Editing a minibinder against a Colwelliaceae response regulator

The target is a response regulator from Colwelliaceae, possibly a single domain of it.

Target sequence: MTDIVNVFYVEDDKDEVELMSLYLNRYNLQPKIVLHIADTVDEAKQMFNLEKYSLALIDWNLPDGTGGDIALHIRNADSSFPIVFLSGLVTVSLVNEAKTYDPEAFLEKDYNKKFIEEIYAILKRDS

Starting binder: SAYLRKLLRMRRAAIGVLRDAQRRVAAFPKDSQEGRDARNLIREARALLERLRGKMERVLGRPVPPV

Predicted structure:
């Protein structure tokens, strides 16, 4: 029996979405992460559901705003829901801005083993 | 140049997935679920790498060799 976990993923680039899916299968880890994808801030606000997802992975740069706009939406409903921000380039300024939303992490999209290990560590902390 | 850096990052990661999947194909019987899953990852990683190559060619204005 394969255990799954549902993760909300906000990313506007379809190639990045495919890469994330491939990368999450790279190490054959358990539980299997099932991604639910929104590609804009507006779609993310429509799709997000506190009961359905265990974690939100939110790219910082989006065509209609930033990941902060989505995090604010989530924090208006639940102060403790696990949020991870993603960026292709992480700066001190971005990390400091993101801290106001109390995220679990702000990760660079390097797709190394540490990246996947942090995602799974966050998922396990909620059990 | 920010877009090209993004493409190169994605290419590096996809190559990593491809190489790991190739090692798994060599490690498991062809008719195992692990072997089938690894072959699926190879196919998908190669498709992504081909799309990234095309995008890199458009940015650079010249051919880019396959992985």
């Amino acid at each position: 029996m394969t255990d799954i976990v549902n993760v909300f993923y906000v990313e506007d680039d379809k190639d990045e979405v495919e890469l994330m899916s491939l990368y999450l299968n790279r190490y054959n880890l358990q539980p299997k992460i099932v991604l639910h994808i929104a590609d804009t801030v507006d779609e993310a606000k429509q799709m997000f559901n506190l009961e359905k997802y265990s974690l939100a992975l939110i790219d910082w740069n989006l065509p209609d705003g930033t990941g902060g706009d989505i995090a604010l939406h989530i924090r208006n409903a639940d102060s403790s829901f696990p949020i991870v921000f993603l960026s292709g380039l992480v700066t001190v300024s971005l990390v400091n801005e993101a801290k106001t939303y109390d995220p679990e992490a702000f990760l660079e999209k390097d797709y190394n083993k540490k990246f996947i290990e942090e995602i799974y560590a966050i998922l396990k902390r909620d059990s | 140049s920010a877009y090209l850096r993004k493409l190169l990052r994605m290419r590096r990661a996809a190559i990593g997935v491809l190489r790991d999947a190739q090692r798994r194909v060599a490690a498991f019987p062809k008719d195992s679920q692990e072997g089938r899953d690894a072959r699926n990852l190879i196919r998908e990683a190669r498709a992504l790498l081909e799309r990234l190559r095309g995008k890199m060619e458009r940015v650079l204005g010249r051919p880019v060799p396959p992985v």

All structures and binding effects here are computed, not measured, and could be mistaken.

Problem: Would glutamine in place of the binder's Ala13, glutamate in place of Ala14 and phenylalanine in place of Ala45 likely compromise its hold on the target?

Solution: Yes, likely severely. Ala13 rests against target Leu19 and Tyr111, while Ala14 and Ala45 graze target Leu19 and Leu22, respectively. The variant cannot be placed reliably on the target. Crowding is plausible, but no single edit can be blamed. The starting binder remains the working design.

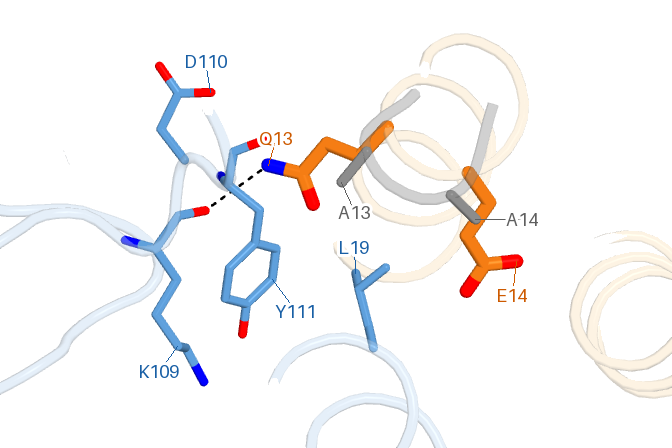
Glutamine at 13 and glutamate at 14 near target Leu19 and Tyr111, with old side chains gray, new ones orange and target residues blue. In every panel, a dashed line is a polar contact in that particular model; the text follows the consensus of the predictions, so the two can differ.

Problem: Choose one label, beneficial, detrimental or neutral, for phenylalanine in place of Val17, aspartate in place of Arg19 and arginine in place of Gln33.

Solution: Beneficial, by prediction. Like valine, Phe17 lies against target Leu22, Tyr23 and Arg26, and its backbone and that of binder Ala13 now hydrogen-bond to target Tyr23. Positions 19 and 33 make no lasting target contact, so a better-filled patch at 17 is the likeliest explanation, though that edit is not isolated. All three edits enter the working design.

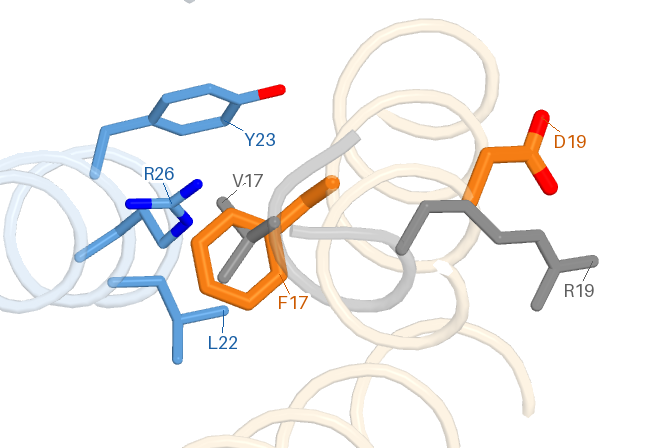
Phenylalanine at 17 and aspartate at 19, shown with target Leu22, Tyr23 and Arg26.

Problem: Could you tell me whether arginine in place of Asp20 improves affinity?

Solution: No, predicted affinity drops. Asp20 forms a salt bridge with target Arg26. Arginine puts a positive charge beside that residue instead, and binder Arg24 loses its packing there. Repulsion is a reasonable inference, and Asp20 stays.

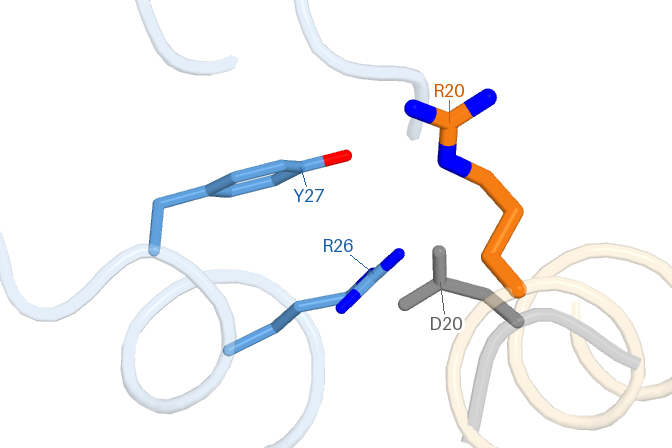
Arginine at 20 with target Arg26 and Tyr27.

Problem: Estimate whether serine in place of Ala13, threonine in place of Phe17 and methionine in place of Glu44 improve, impair or maintain binding.

Solution: They likely maintain it. Positions 13 and 17 lose their bonds to target Tyr23, but Ser13 hydrogen-bonds to the backbone of target Asp110. Thr17 still meets target Leu22 and Arg26, and Met44 keeps glutamate's contact with that leucine. Gains and losses may cancel, and the working design is unchanged.

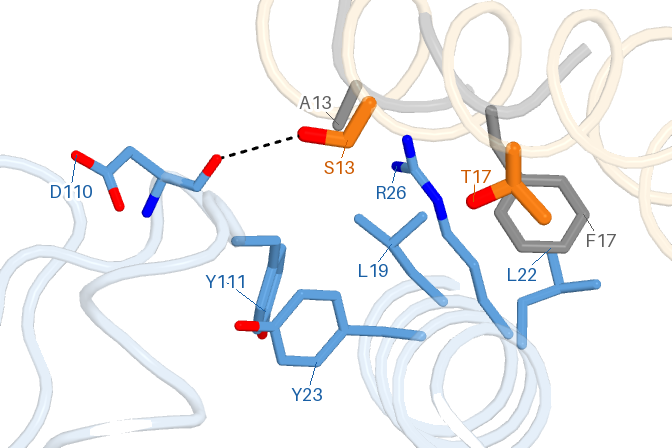
Serine at 13 and threonine at 17 with target Leu19, Leu22, Tyr23, Arg26, Asp110 and Tyr111.

Problem: Would alanine in place of Lys6, glycine in place of Ala13 and glutamate in place of Phe17 likely loosen the binder's hold?

Solution: Yes, the predicted loss is large. Ala6 gives up lysine's salt bridge to target Asp13, and Gly13 hardly reaches target Leu19 and Tyr111. Glu17 gains a salt bridge to target Arg26 but sets a charge against largely nonpolar neighbors. Any of these could contribute, and none is kept.

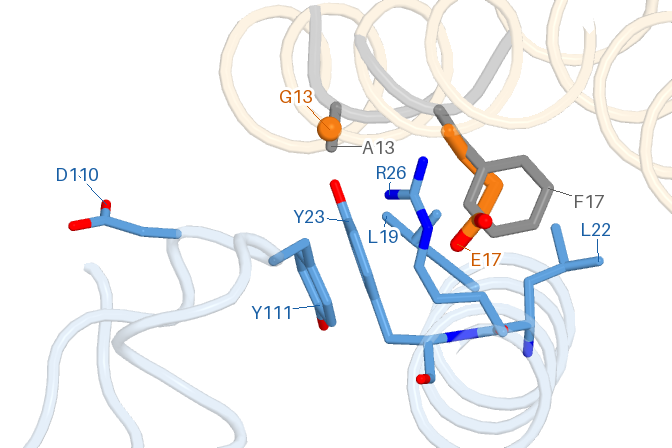
Glutamate at 17 and glycine at 13 with target Leu19, Tyr23, Arg26 and Tyr111.

Problem: Which label fits lysine in place of Arg9, tyrosine in place of Ala13 and lysine in place of Arg51: beneficial, detrimental or neutral?

Solution: Detrimental, as modelled. Lys9 trades arginine's salt bridge with target Glu16 for one with Glu108, and Tyr13 adds a hydrogen bond to target Asp110. Lys51 keeps the bridge to target Glu18 but loses that to Asp15. The new contacts apparently fail to offset the costs, so the variant is dropped.

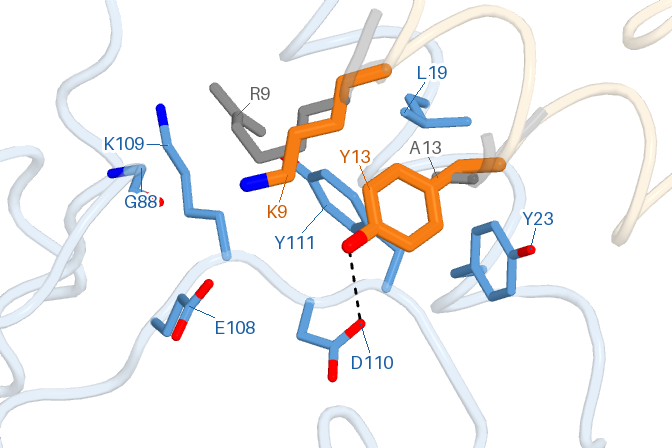
Tyrosine at 13 and lysine at 9 with target Leu19, Gly88, Glu108 and Asp110.

Problem: Please tell me whether threonine in place of Ala13 improves affinity.

Solution: No, computed affinity falls. Threonine still touches target Leu19 and Tyr111, but the backbone hydrogen bonds from binder positions 13 and 17 to target Tyr23 disappear. Threonine branches close to the backbone, which suits helices poorly and may shift this one. Ala13 stays.

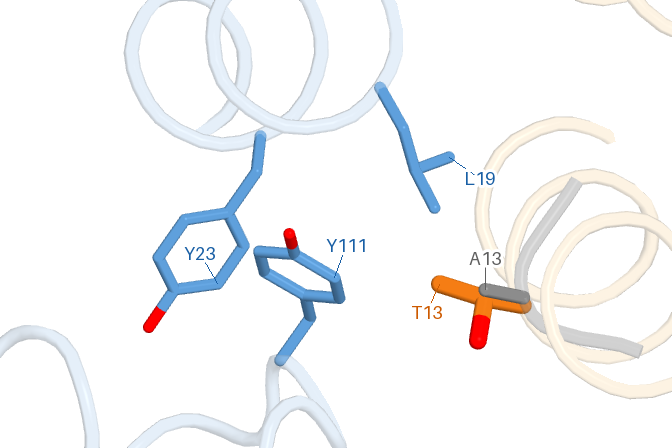
Threonine at 13 with target Leu19, Tyr23 and Tyr111.

Problem: Estimate the effect on binding of glutamine in place of Asp20, phenylalanine in place of Glu44 and tyrosine in place of Leu48.

Solution: They likely impair it greatly. Gln20 turns the salt bridge with target Arg26 into a hydrogen bond, and Phe44 only brushes target Leu22. Tyr48 keeps leucine's contacts with target Asp15 and Leu19 and reaches Glu18, while binder Arg51 loses its bridge to Asp15. The rings may disturb how the second helix sits, and the variant is set aside.

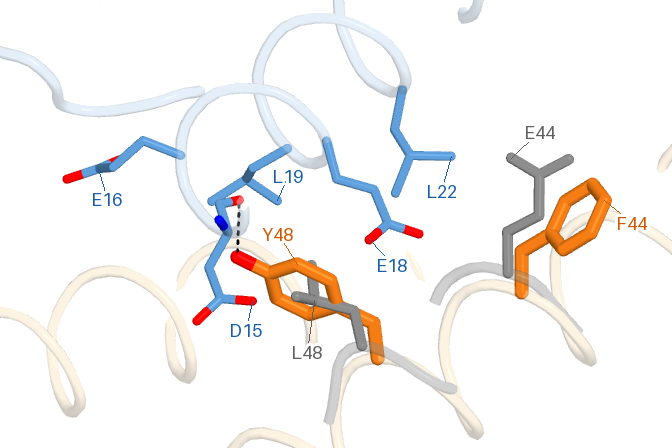
Tyrosine at 48 and phenylalanine at 44 with target Asp15, Glu18, Leu19 and Leu22.

Problem: Would arginine in place of Lys55 likely compromise the binder's hold?

Solution: Unlikely; the hold would probably tighten. Lysine forms a salt bridge with target Asp15, whereas arginine bridges both Asp13 and Asp15. Its longer reach and broad charged tip seem well suited to these neighboring acids. Arg55 joins the working design.

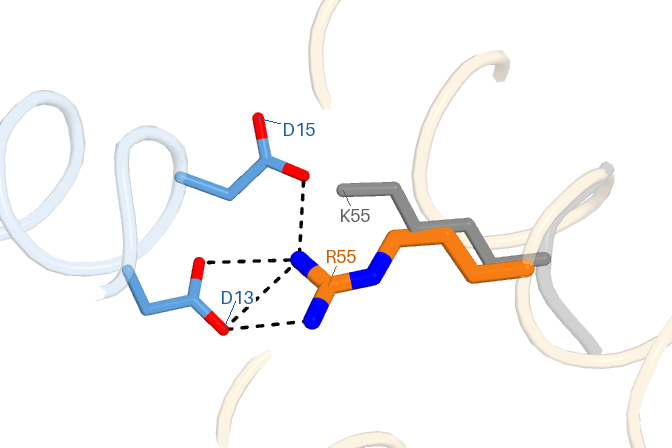
Arginine at 55 with target Asp13 and Asp15.

Problem: Are methionine in place of Ala13, tryptophan in place of Leu41 and isoleucine in place of Arg55 together beneficial, detrimental or neutral?

Solution: Neutral, by prediction. Met13 keeps alanine's contacts and extends to target Lys109 and Asp110. Trp41 leans on target Arg26, whereas leucine only skimmed Leu22. Ile55 forfeits the salt bridges to target Asp13 and Asp15. Added packing may balance that loss, and the working design stands.

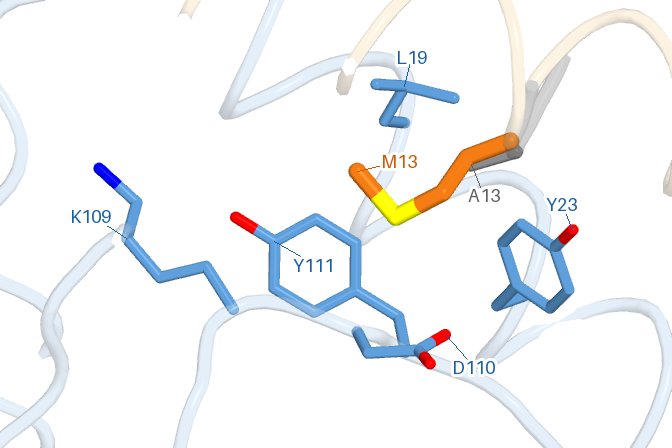
Methionine at 13 with target Leu19, Tyr23, Lys109, Asp110 and Tyr111.

Problem: Could you say whether methionine in place of Lys6, glutamate in place of Asp20 and threonine in place of Leu52 improve affinity?

Solution: No, predicted affinity drops sharply. Met6 touches target Asp13 without lysine's salt bridge and loses Glu16. Glu20 keeps its charge yet scarcely meets target Arg26, while Thr52 makes fuller contact with target Asp15. The lost charge pairs may explain the result, and the edits are discarded.

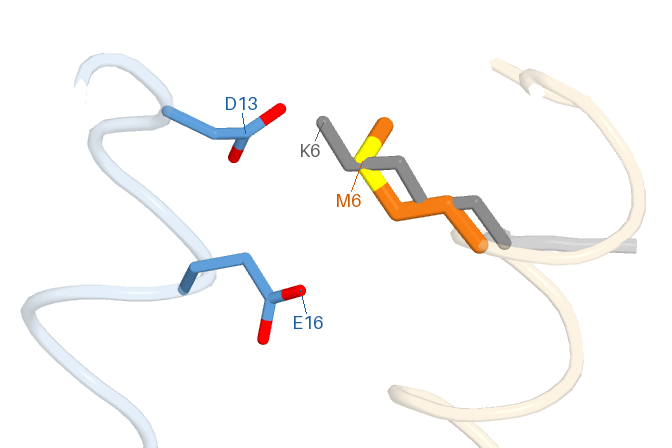
Methionine at 6 with target Asp13 and Glu16.

Problem: Estimate how lysine in place of Arg9, asparagine in place of Asp20 and aspartate in place of Glu44 affect binding.

Solution: They likely maintain it. Lys9 leaves target Glu16 for salt bridges with Glu108 and Asp110, and binder Lys6 takes over the bridge to Glu16. Asn20 touches target Arg26 without a charge pair. Asp44 loses target Leu22 and remains near the like-charged Glu18. The rearranged bridges may cover the losses, but nothing is carried forward.

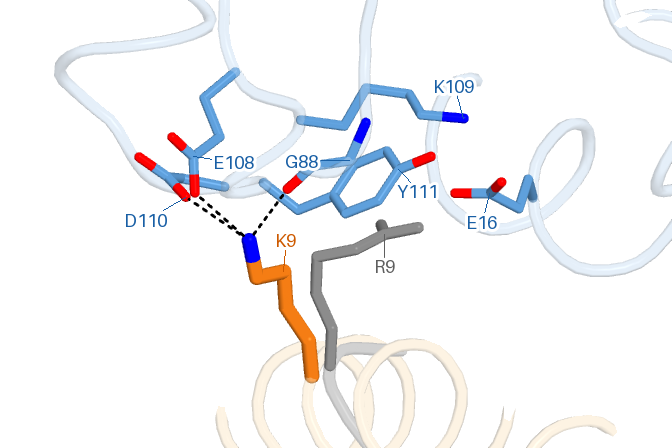
Lysine at 9 with target Glu16, Gly88, Glu108 and Asp110.

Problem: Would phenylalanine in place of Arg9, leucine in place of Met10 and glutamine in place of Leu52 likely weaken the hold?

Solution: Yes, probably by a wide margin. In the working design, Arg9 pairs with target Glu16 and bonds to the Lys109 backbone, Met10 lies across target Asp15, Glu16 and Leu19, and Leu52 grazes Asp15. The variant has no dependable modelled position, so contacts cannot show which edit matters. It is not kept.

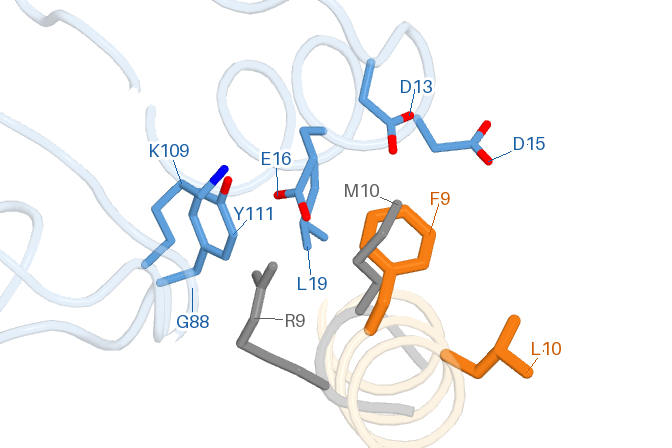
Phenylalanine at 9 and leucine at 10 with target Asp15, Glu16, Leu19 and Lys109.

Problem: Pick beneficial, detrimental or neutral for methionine in place of Phe17, glutamine in place of Arg33 and arginine in place of Glu44.

Solution: Beneficial, as computed. Met17 preserves phenylalanine's contacts, and position 33 stays clear of the target. Glu44 sits near the like-charged target Glu18, whereas Arg44 forms a salt bridge with it, hydrogen-bonds to Ser21 and still touches Leu22. Binder Arg51 gives up its own bridge to Glu18. The charge reversal is the most plausible cause, though it is not tested alone. All three edits enter the working design.

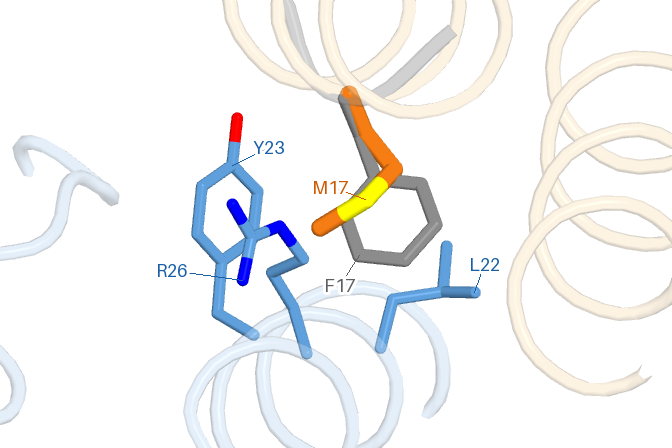
Methionine at 17 with target Leu22, Tyr23 and Arg26.

Problem: Would you tell me whether glutamine in place of Arg24 improves affinity?

Solution: No, predicted affinity is steady. Arg24 rests against target Arg26 despite their shared charge, and glutamine offers a hydrogen bond instead. The two arrangements appear about equivalent, so Arg24 remains.

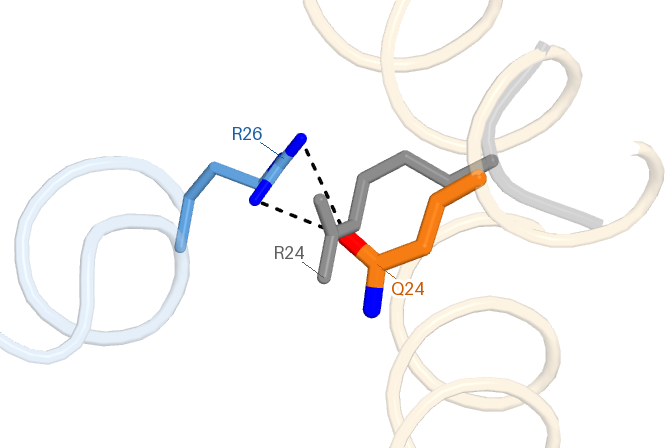
Glutamine at 24 with target Arg26.

Problem: Estimate what tyrosine in place of Arg24, glutamine in place of Leu41 and tyrosine in place of Ala45 do to binding.

Solution: They likely impair it. Positions 24 and 41 both lose target Arg26. Tyr45 presses on target Leu22, which alanine hardly reaches, but binder Ala13 loses its contact with target Leu19 and its bond to Tyr23. Extra bulk may tilt the binder, and the variant is dropped.

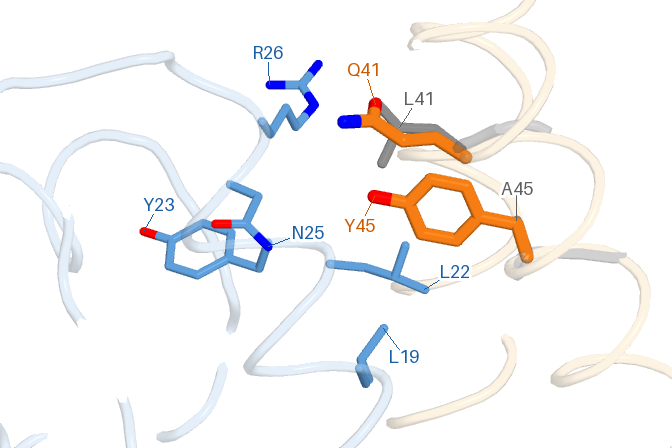
Glutamine at 41 and tyrosine at 45 with target Leu19, Leu22, Tyr23 and Arg26.

Problem: Would glycine in place of Asp20 likely compromise the hold?

Solution: Unlikely; the hold probably stays about the same. Glycine loses the salt bridge and nearly all contact with target Arg26. That bridge evidently adds little here, which suggests that arginine's earlier penalty at 20 comes from its charge or bulk. Asp20 is retained.

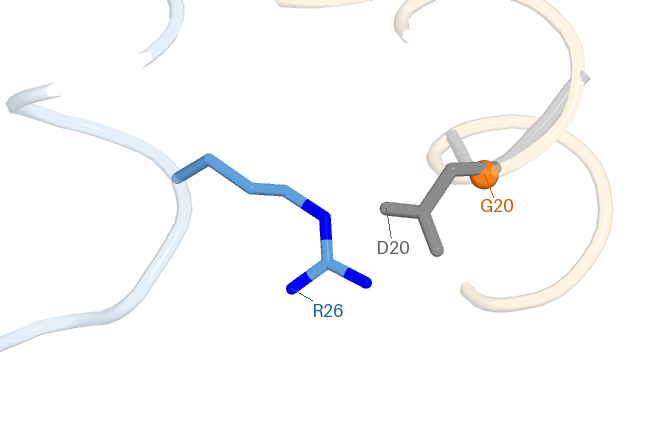
Glycine at 20 with target Arg26.

The best design overall carries Met17, Asp19, Arg44 and Arg55, with position 33 back at its original glutamine. It is predicted to bind far better than the starting binder, with a confidently modelled interface.

Final binder: SAYLRKLLRMRRAAIGMLDDAQRRVAAFPKDSQEGRDARNLIRRARALLERLRGRMERVLGRPVPPV

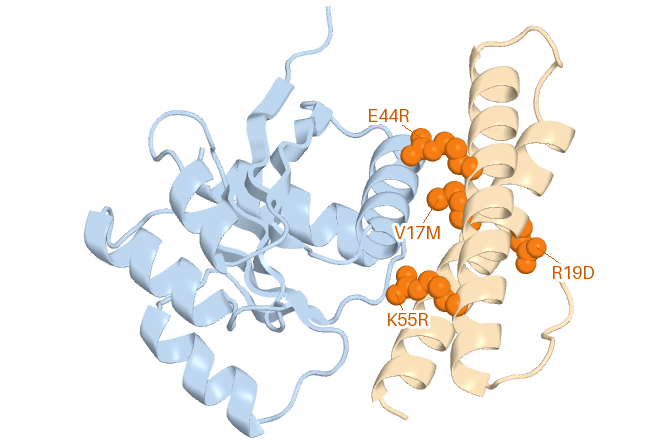
The whole final complex, with the target pale blue, the binder pale orange and side chains that differ from the start as orange spheres.

The predictions favor positive side chains facing the target's acidic Asp13, Asp15, Glu16 and Glu18, supplied by binder Lys6, Arg9, Arg44, Arg51 and Arg55. Only arginine's advantage over lysine at 55 is shown in isolation. Both variants lacking Lys6 fare far worse, though each carries other edits.

Over target Leu19, Leu22, Tyr23 and Tyr111, they favor nonpolar packing from binder Met10, Ala13, Leu41, Leu48 and a methionine or phenylalanine at 17. Position 13 accepts serine or methionine in combination with other edits. Near target Arg26 there is more freedom, with glycine tolerated at binder position 20 and glutamine at 24.

The predictions argue against threonine at 13 and arginine at 20. Less certainly, since these edits come only in groups, they discourage aromatic rings at binder positions 9, 44, 45 and 48.